A binder at this site has to cover exposed hydrophobic side chains while also satisfying the polar groups among them. The target, a WYL domain-containing protein from Pirellula sp. SH-Sr6A, presents isoleucines on its strands alongside backbone amides, carbonyls and polar side chains, which are costly to bury without hydrogen-bond partners. The binder is a nanobody, numbered sequentially along its chain rather than by an antibody scheme. All structures and changes in binding described here are computed, not measured.

Target sequence: MELNGGKGRAMNAKEMVAINRAMQNPDDLVVQLQYIDKAGIITERVISPIRWLGGQSLLALCLCRETPRRFELARCSQIRLVRADDVLMPVPIRTIESATSLEPCLT

Starting nanobody: EVQLVESGGGLVQPGGSLRLSCAASGGTLGNNAVGWFRQAPGKEREFVAAIILRNNHRAYADSVKGRFTISADNSKNTAYLQMNSLKPEDTAVYYCAKYSRGRPADWGQGTLVTVSS

Predicted complex (target, then binder):
């Protein structure tokens, strides 16, 4: 679906389906995505969608921090539906090899 | 270590356009991200635009959406910022940066953009 009138990327139908499925199945399915925040910091996020906020935003629980946050859809990419069991295990994606944090969420 | 050199800054009237270039040497831009940031006198440096080269995902600060376009040409090892409909509040030193671990890391020296009537 076209969610961006030329100001960035548009969310496609597969991405919308993935988000809706995770929203409908919050215990089993989550969404993994890349996010560019307002300061320009790029992180990988694992989120549990809660509800759409109009046509351009999503309210979701960021699983690394376990707090609800607004995600602007134009700042999301690489949206993937994944099983909750597959992404809740410690994964040192953005940590130094000896880092104490194993989660992909950097903020 | 990658070295970045910005160019294309200058003086322009409101409503005008400029194209900034960020040429990399001593390494490649690769599949990482490149961003543009700006710092106006007396203000903190702020995010303008970024492109993730692996998937061509582009993001912009709200203040420049619809007016600025970030792009990259990997064959020329160069990123660009096309700035249209320029306003006096766009006056700043513009910096490009190559990202490392999701954050800007290797910075250019900056190029001055002045938008004045």
């Amino acid at each position: 679906m076209e969610l961006n009138g030329g100001k960035g990327r548009a969310m496609n139908a597969k991405e919308m389906v993935a988000i809706n499925r995770a929203m409908q199945n919050p215990d089993d399915l989550v969404v993994q995505l890349q996010y560019i925040d307002k300061a320009g910091i790029i992180t990988e996020r694992v989120i549990s969608p809660i509800r759409w906020l109009g046509g351009q935003s999503l309210l979701a629980l960021c699983l690394c921090r376990e707090t609800p946050r607004r995600f602007e859809l134009a700042r999301c990419s690489q949206i993937r539906l994944v099983r909750a069991d597959d992404v809740l295990m410690p994964v040192p994606i953005r940590t130094i090899e000896s880092a104490t944090s194993l989660e992909p969420c950097l903020t | 270590e990658v070295q970045l050199v910005e160019s294309g800054g200058g003086l322009v009237q409101p409503g005008g356009s400029l194209r900034l270039s960020c040429a990399a040497s001593g390494g490649t831009l690769g599949n990482n991200a490149v961003g543009w940031f700006r710092q106006a006198p007396g203000k903190e440096r702020e995010f303008v635009a970024a492109i993730i080269l692996r998937n061509n995902h582009r993001a912009y600060a709200d203040s420049v959406k619809g007016r600025f376009t970030i792009s990259a040409d990997n064959s020329k090892n160069t990123a660009y910022l096309q700035m249209n409909s320029l306003k006096p509040e766009d006056t700043a030193v513009y910096y490009c940066a190559k990202y490392s671990r999701g954050r800007p890391a290797d910075w250019g020296q900056g190029t001055l953009v002045t938008v004045s009537s």

In the starting model, the binder's CDR2 lies against target Ile36, Ile42 and the stretch from Ala74 to Ser77, while CDR3 meets target Gly40 to Ile42. In the framework, Phe47 rests on target Ala39 and Gly40, and the Tyr60 backbone hydrogen-bonds to target Arg75. Binder Asp62 and Lys65 form salt bridges with target Arg75 and Glu72, respectively. Each candidate makes a swap in the binder and is compared with the best design so far.

The first candidate is Gly102Ser, in CDR3, where the glycine forms a backbone-to-backbone hydrogen bond with target Ile42. The swap is predicted to make the binder less sticky toward the target. No reliable pose emerges, so the serine's contacts are unknown. Glycine may allow a close approach or a backbone conformation that a side chain hinders. The starting design is kept.

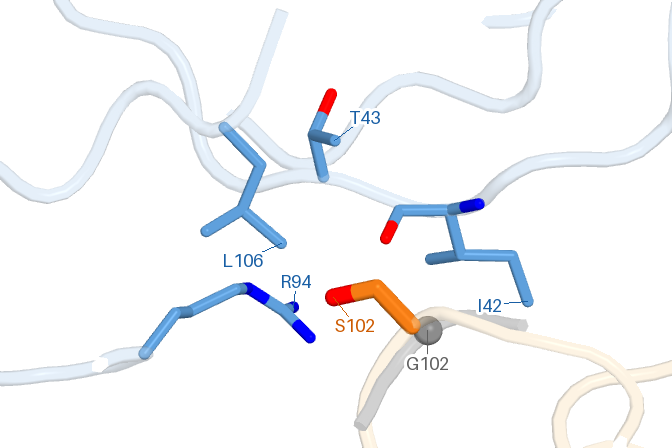
Gly102Ser is overlaid on the earlier pose near target Ile42 and Thr43, with the old residue gray, the new one orange and target residues blue. Each close-up shows one of several predicted models, with close polar atoms joined by dashes; the description keeps to bonds found in a majority of the models.

His57Asn alters a CDR2 residue that packs against target Ile36, Arg75, Cys76 and Ser77 and hydrogen-bonds to Ser77 and the Ala74 backbone. Once it is made, the binder is expected to grip more loosely than the best design so far. The model cannot place this candidate with confidence. Asparagine can still form hydrogen bonds, but it probably covers too little of the surface that the ring occupies. The swap is dropped.

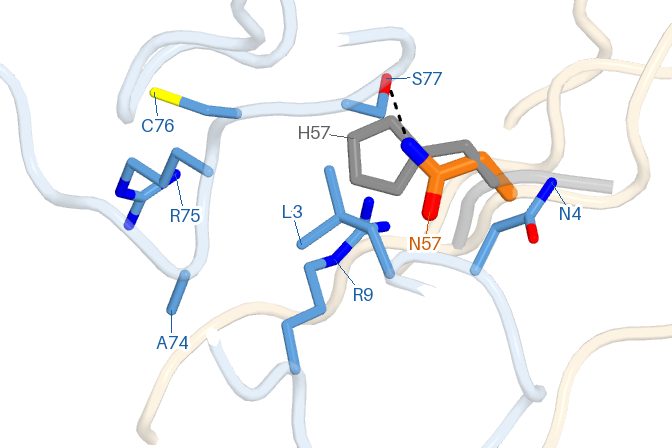
His57Asn is shown with target Arg9 and Ala74 to Ser77.

Ala59Leu enlarges a CDR2 side chain that rests on target Ile36. In the model, it appears to leave the binder worse at binding, and no dependable pose results. Leucine suits an isoleucine partner chemically, so the likely difficulty is a lack of room. Alanine stays.

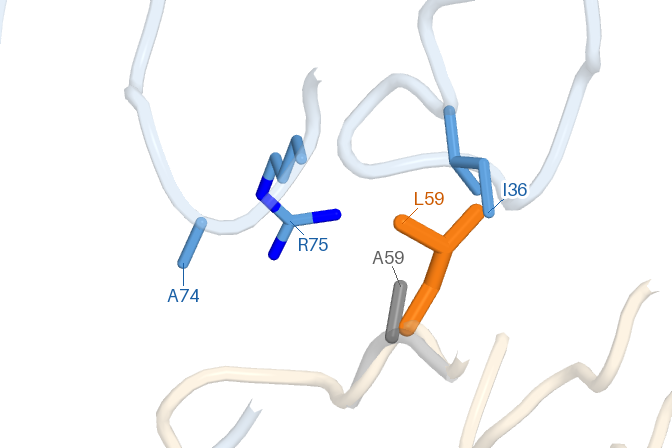
Ala59Leu is overlaid on the earlier pose beside target Ile36, Ala74 and Arg75.

Arg103Leu replaces a CDR3 arginine that packs on target Ile41. The predicted outcome is a loss of affinity, with the placement of the binder left uncertain. Arginine's long aliphatic stem can lie along a hydrophobic group while its charge stays in water, an arrangement the shorter, branched leucine may not reproduce. The swap is not kept.

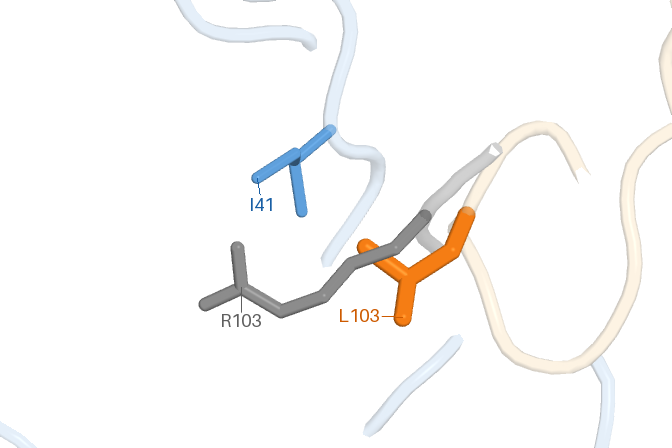
Arg103Leu is shown next to target Ile41.

Gly102Leu puts a large hydrophobic group on the residue whose backbone pairs with target Ile42. With it in place, the target is predicted to be engaged less well than by the best design so far, and no credible pose is found. Since serine and leucine both fare poorly, the trouble probably lies in having a side chain here, whatever its polarity. Glycine is retained.

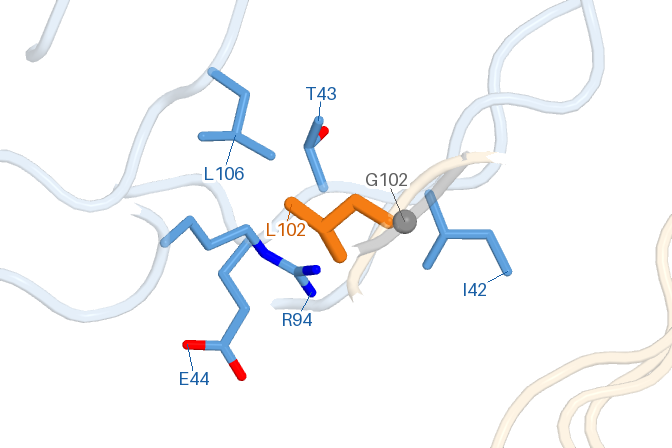
Gly102Leu is overlaid on the earlier pose near target Ile42, Thr43 and Glu44.

Ala59Ile sets a β-branched side chain where alanine touches target Ile36. The computed outcome for engagement of the target is a loss. The complex is too uncertain to assign contacts, but the parallel with leucine suggests crowding, and the swap is set aside.

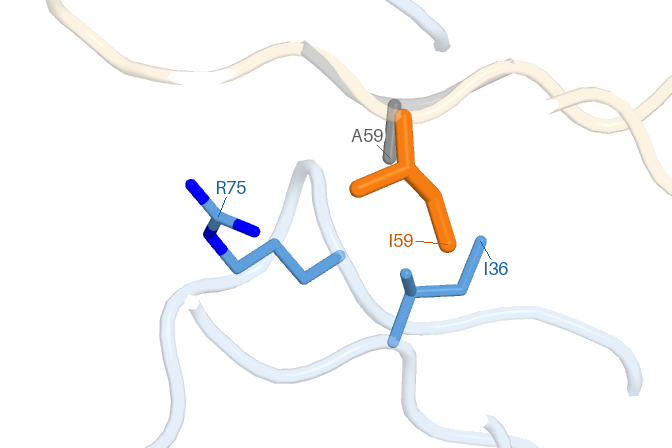
Ala59Ile is overlaid on the earlier pose beside target Ile36 and Arg75.

Tyr99Leu changes a CDR3 tyrosine that packs on target Gly40 and Ile42 and hydrogen-bonds to the Gly40 backbone. The swap renders the modelled binder less sticky, with no settled pose. Leucine preserves hydrophobic character but has neither the flat ring nor the hydroxyl, and either could matter against the exposed backbone of a glycine. Tyrosine stays.

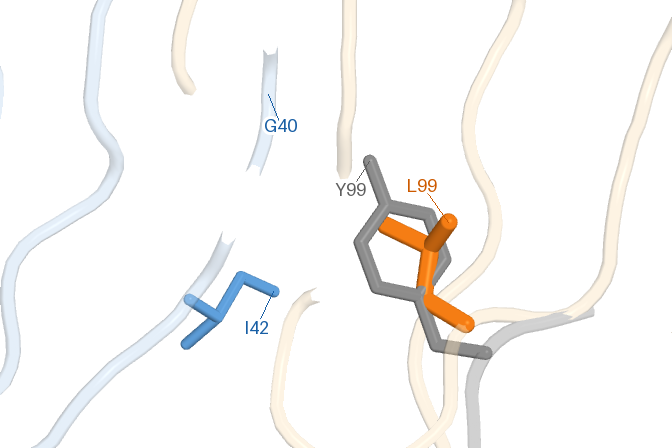
Tyr99Leu is overlaid on the earlier pose with target Gly40 and Ile42.

Tyr99Asp substitutes a short acid for the same ring over target Gly40 and Ile42. Once it is made, the predicted grip is looser than that of the best design so far. No trustworthy pose is obtained. Aspartate probably cannot span the distance that tyrosine does, and it would bring a charge close to a hydrophobic side chain. It is not adopted.

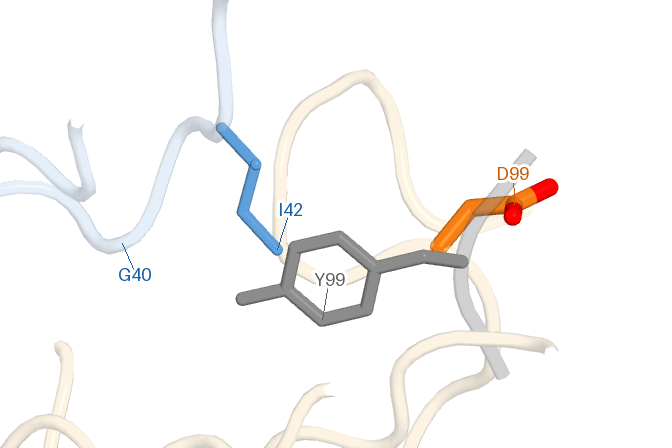
Tyr99Asp is overlaid on the earlier pose with target Gly40 and Ile42.

Arg103Pro exchanges the arginine lying on target Ile41 for a rigid ring. In the model, the binder appears worse at binding and has no well-defined position. Like leucine, proline lacks arginine's reach and charge, and it may also distort the backbone beside Gly102. Arginine is kept.

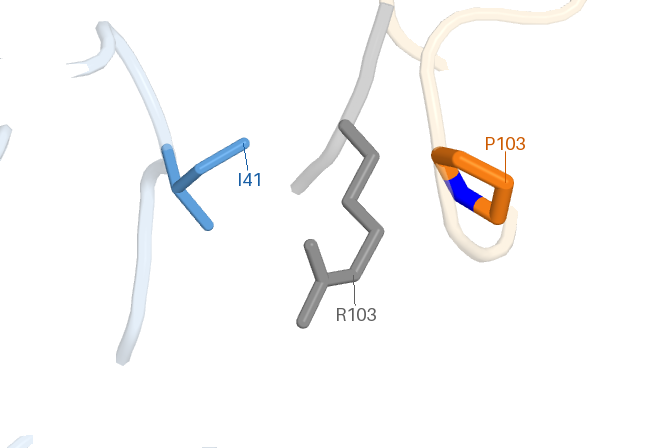
Arg103Pro is overlaid on the earlier pose next to target Ile41.

Ala33Ser adds a hydroxyl to a CDR1 residue that only grazes target Ile42. A loss of affinity is predicted, and the pose becomes unreliable. So slight a contact does not readily explain the result, although a polar group may be unwelcome beside the isoleucine. The swap is discarded.

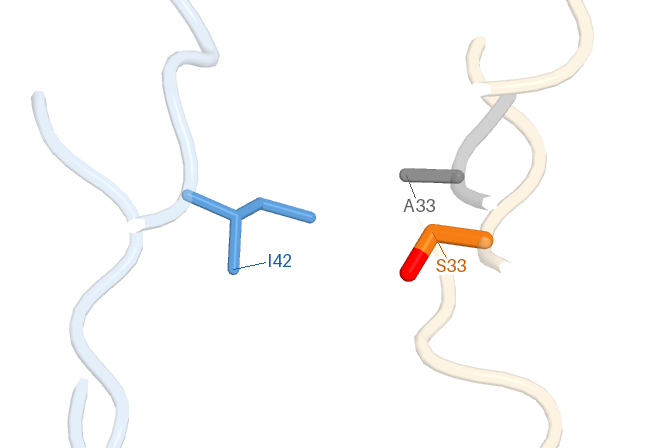
Ala33Ser is shown near target Ile42.

Ala59Gly removes the methyl group that meets target Ile36. With this swap in place, modelled engagement is poorer than for the best design so far, and no convincing pose appears. Glycine presumably gives up the packing and loosens the local backbone. Both larger and smaller residues thus trail alanine, which remains.

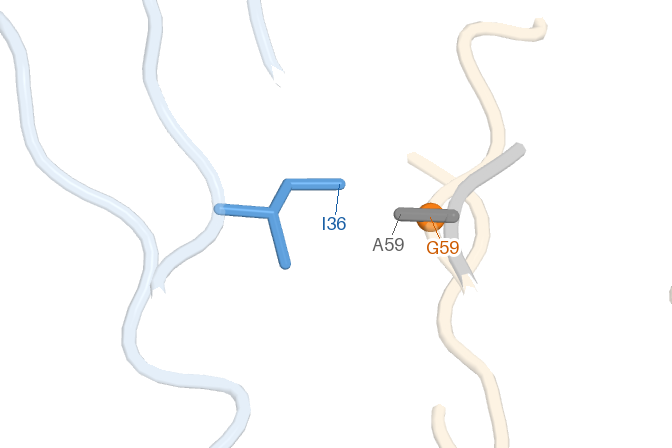
Ala59Gly is shown beside target Ile36.

Arg101Trp alters a CDR3 residue that makes only marginal contact with target Arg94. The computed outcome for engagement is essentially no change. The tryptophan packs on target Ala99, and elsewhere binder Lys65 no longer sits near the like charge of target Arg75. Both changes look favorable, but they may be too peripheral to matter. The starting design remains the best design so far.

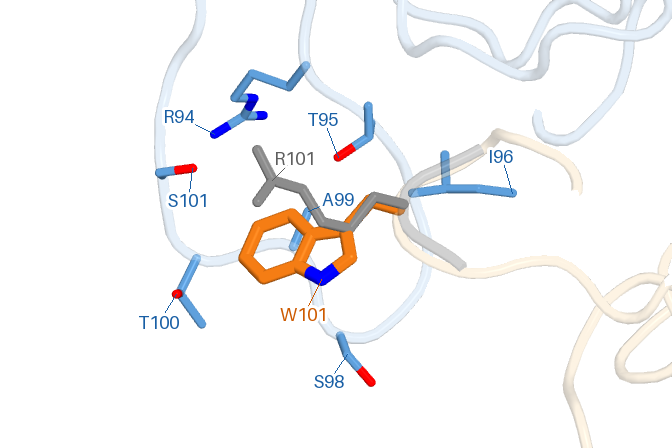
Arg101Trp is shown with target Arg94, Ile96 and Ala99.

Tyr99Gly deletes the side chain that covers target Gly40 and Ile42. The binder is predicted to become less sticky, and it cannot be positioned reliably. Together with leucine and aspartate, this suggests that the position needs tyrosine's combination of length, flat surface and hydrogen bonding. The swap is dropped.

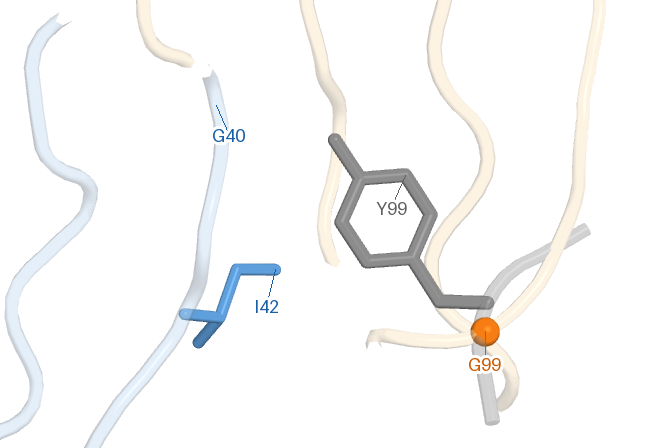
Tyr99Gly is overlaid on the earlier pose with target Gly40 and Ile42.

Arg101Asn places a small neutral amide where arginine brushes target Arg94. Once it is made, the binder is expected to grip more tightly than the best design so far. The asparagine has no persistent contact with the target, so contacts do not explain the gain. Relief of charge repulsion cannot be the whole reason, because tryptophan also removes the charge and brings no benefit. A small polar residue may simply suit the loop. Arg101Asn is carried forward.

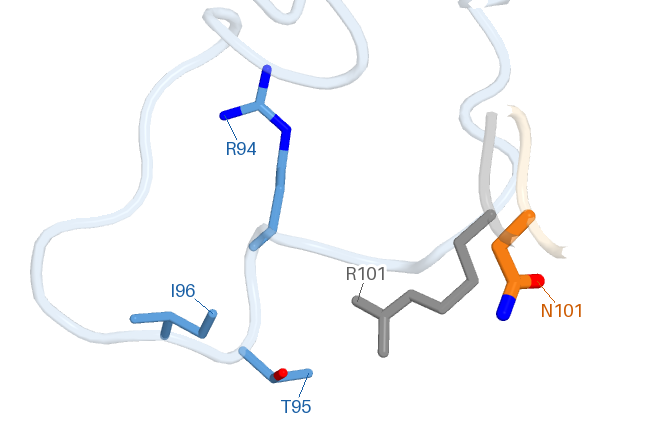
Arg101Asn is shown near target Arg94, Thr95 and Ile96.

His57Ser shortens the CDR2 histidine, which now packs on target Arg9 as well as Ile36, Arg75, Cys76 and Ser77, and still hydrogen-bonds to Ala74 and Ser77. In the model, it appears to leave the binder far worse at binding. No dependable pose remains. As with asparagine, a small polar group seems unable to stand in for the ring, and the swap is rejected.

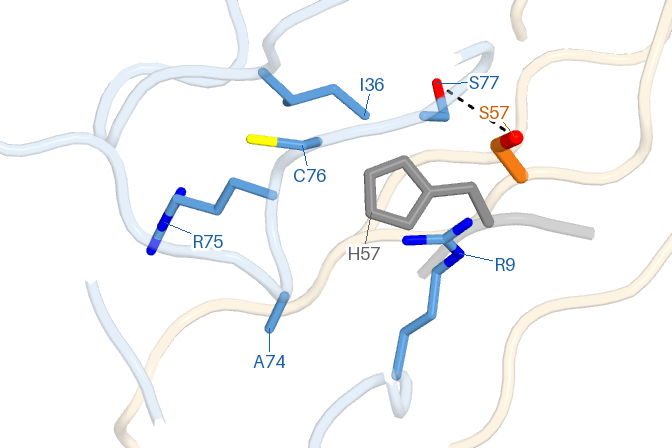
His57Ser is shown with target Arg9, Ile36 and Ala74 to Ser77.

His57Phe trades the same histidine, with its packing and its hydrogen bonds to target Ala74 and Ser77, for a nonpolar ring. The predicted outcome is a gain of affinity. Phenylalanine loses those hydrogen bonds but keeps the packing on target Arg9, Ile36, Arg75, Cys76 and Ser77. Read alongside asparagine and serine, this implies that filling the space with a ring matters more than polar bonding, and phenylalanine is also cheaper to remove from water. His57Phe joins Arg101Asn in the best design so far.

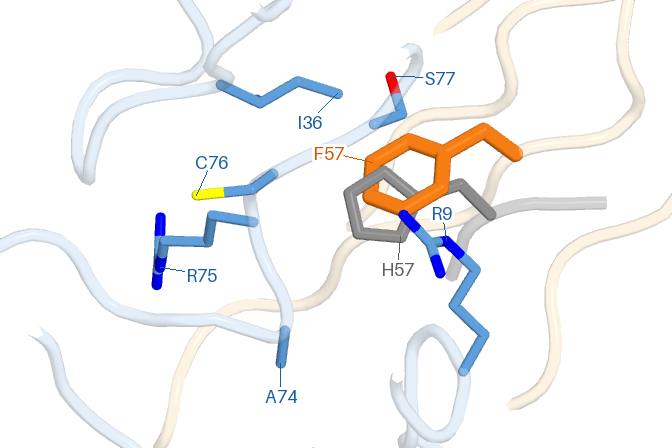
His57Phe is shown with target Arg9, Ile36 and Ala74 to Ser77.

Asn55His changes a CDR2 residue that scarcely reaches target Ser77 and Gln78. With it in place, the target is predicted to be engaged better than by the best design so far. The histidine hydrogen-bonds to both residues and packs on Gln78. Its greater reach probably closes a gap, while its ring nitrogens suit this polar edge of the site. Asn55His is carried forward as well.

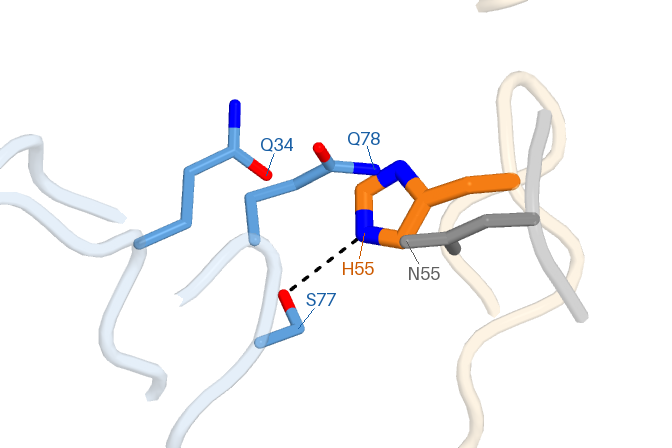
Asn55His is shown with target Gln34, Ser77 and Gln78.

Ala59Ile is now tried in the design carrying those swaps, where alanine still rests on target Ile36. The computed outcome for engagement is a loss. The isoleucine packs on target Ile36 and Arg75, but the pose shifts and the hydrogen bond from the binder's Tyr60 backbone to target Arg75 disappears. The extra bulk seems to gain contact by displacing the binder, which supports the earlier inference of crowding. Alanine is retained.

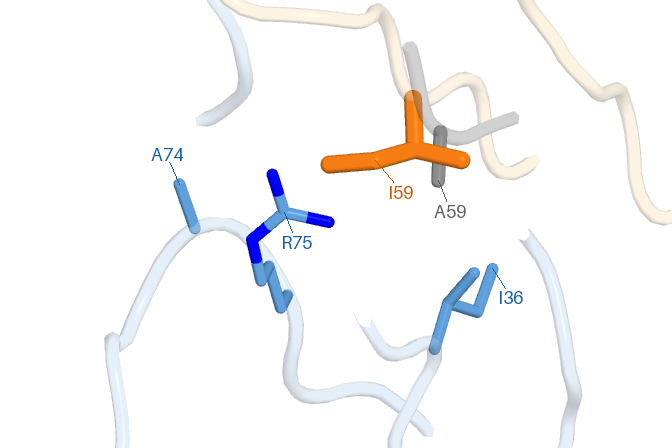
Ala59Ile is shown with target Ile36, Ala74 and Arg75.

Tyr99Asp is also revisited in this background, where tyrosine still packs on target Gly40 and Ile42 and bonds to the Gly40 backbone. The swap is predicted to render the binder far less sticky, and no reliable pose is found. The gains elsewhere apparently cannot make up for losing this side chain, so tyrosine stays.

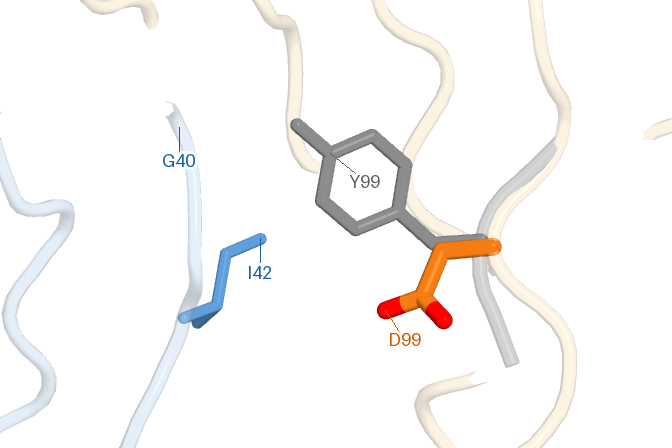
Tyr99Asp is overlaid on the preceding design's pose with target Gly40 and Ile42.

The best design overall is Asn55His + His57Phe + Arg101Asn. It is predicted to bind far better than the start, although its interface is modelled with only moderate confidence. In that model, binder Phe47 also reaches target Lys38, and binder Gly66 pairs its backbone with target Gly5. The starting salt bridges and the contact between position 57 and target Arg9 are no longer evident.

Final nanobody: EVQLVESGGGLVQPGGSLRLSCAASGGTLGNNAVGWFRQAPGKEREFVAAIILRHNFRAYADSVKGRFTISADNSKNTAYLQMNSLKPEDTAVYYCAKYSNGRPADWGQGTLVTVSS

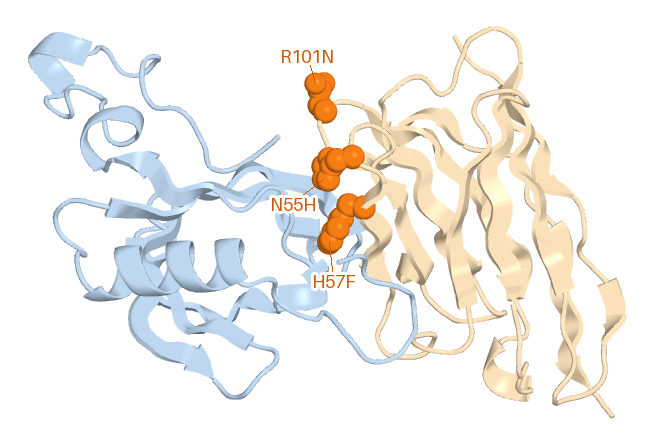
The whole final complex is shown with the target pale blue, the binder pale orange and the side chains that differ from the start as orange spheres.

For this target, the predictions favor close-fitting cover of its isoleucines, bordered by hydrogen bonds. In the binder's CDR2, that means an aromatic ring at 57, preferably phenylalanine, against target Ile36 and Arg75 to Ser77, and a histidine at 55 to reach target Ser77 and Gln78. Position 59 is best left as alanine, which touches target Ile36 while leaving the binder's Tyr60 backbone bonded to target Arg75. In CDR3, they favor tyrosine at 99 over target Gly40 and Ile42, glycine at 102 for backbone pairing with Ile42, and arginine at 103 along Ile41. Asparagine is preferred at 101, for reasons the contacts leave open. Binder Phe47 and Ile52 contribute packing but are untested. The predictions disfavor small polar residues at 57, a larger or smaller residue at 59, a side chain at 102, serine at 33, and every replacement tried for Tyr99 or Arg103.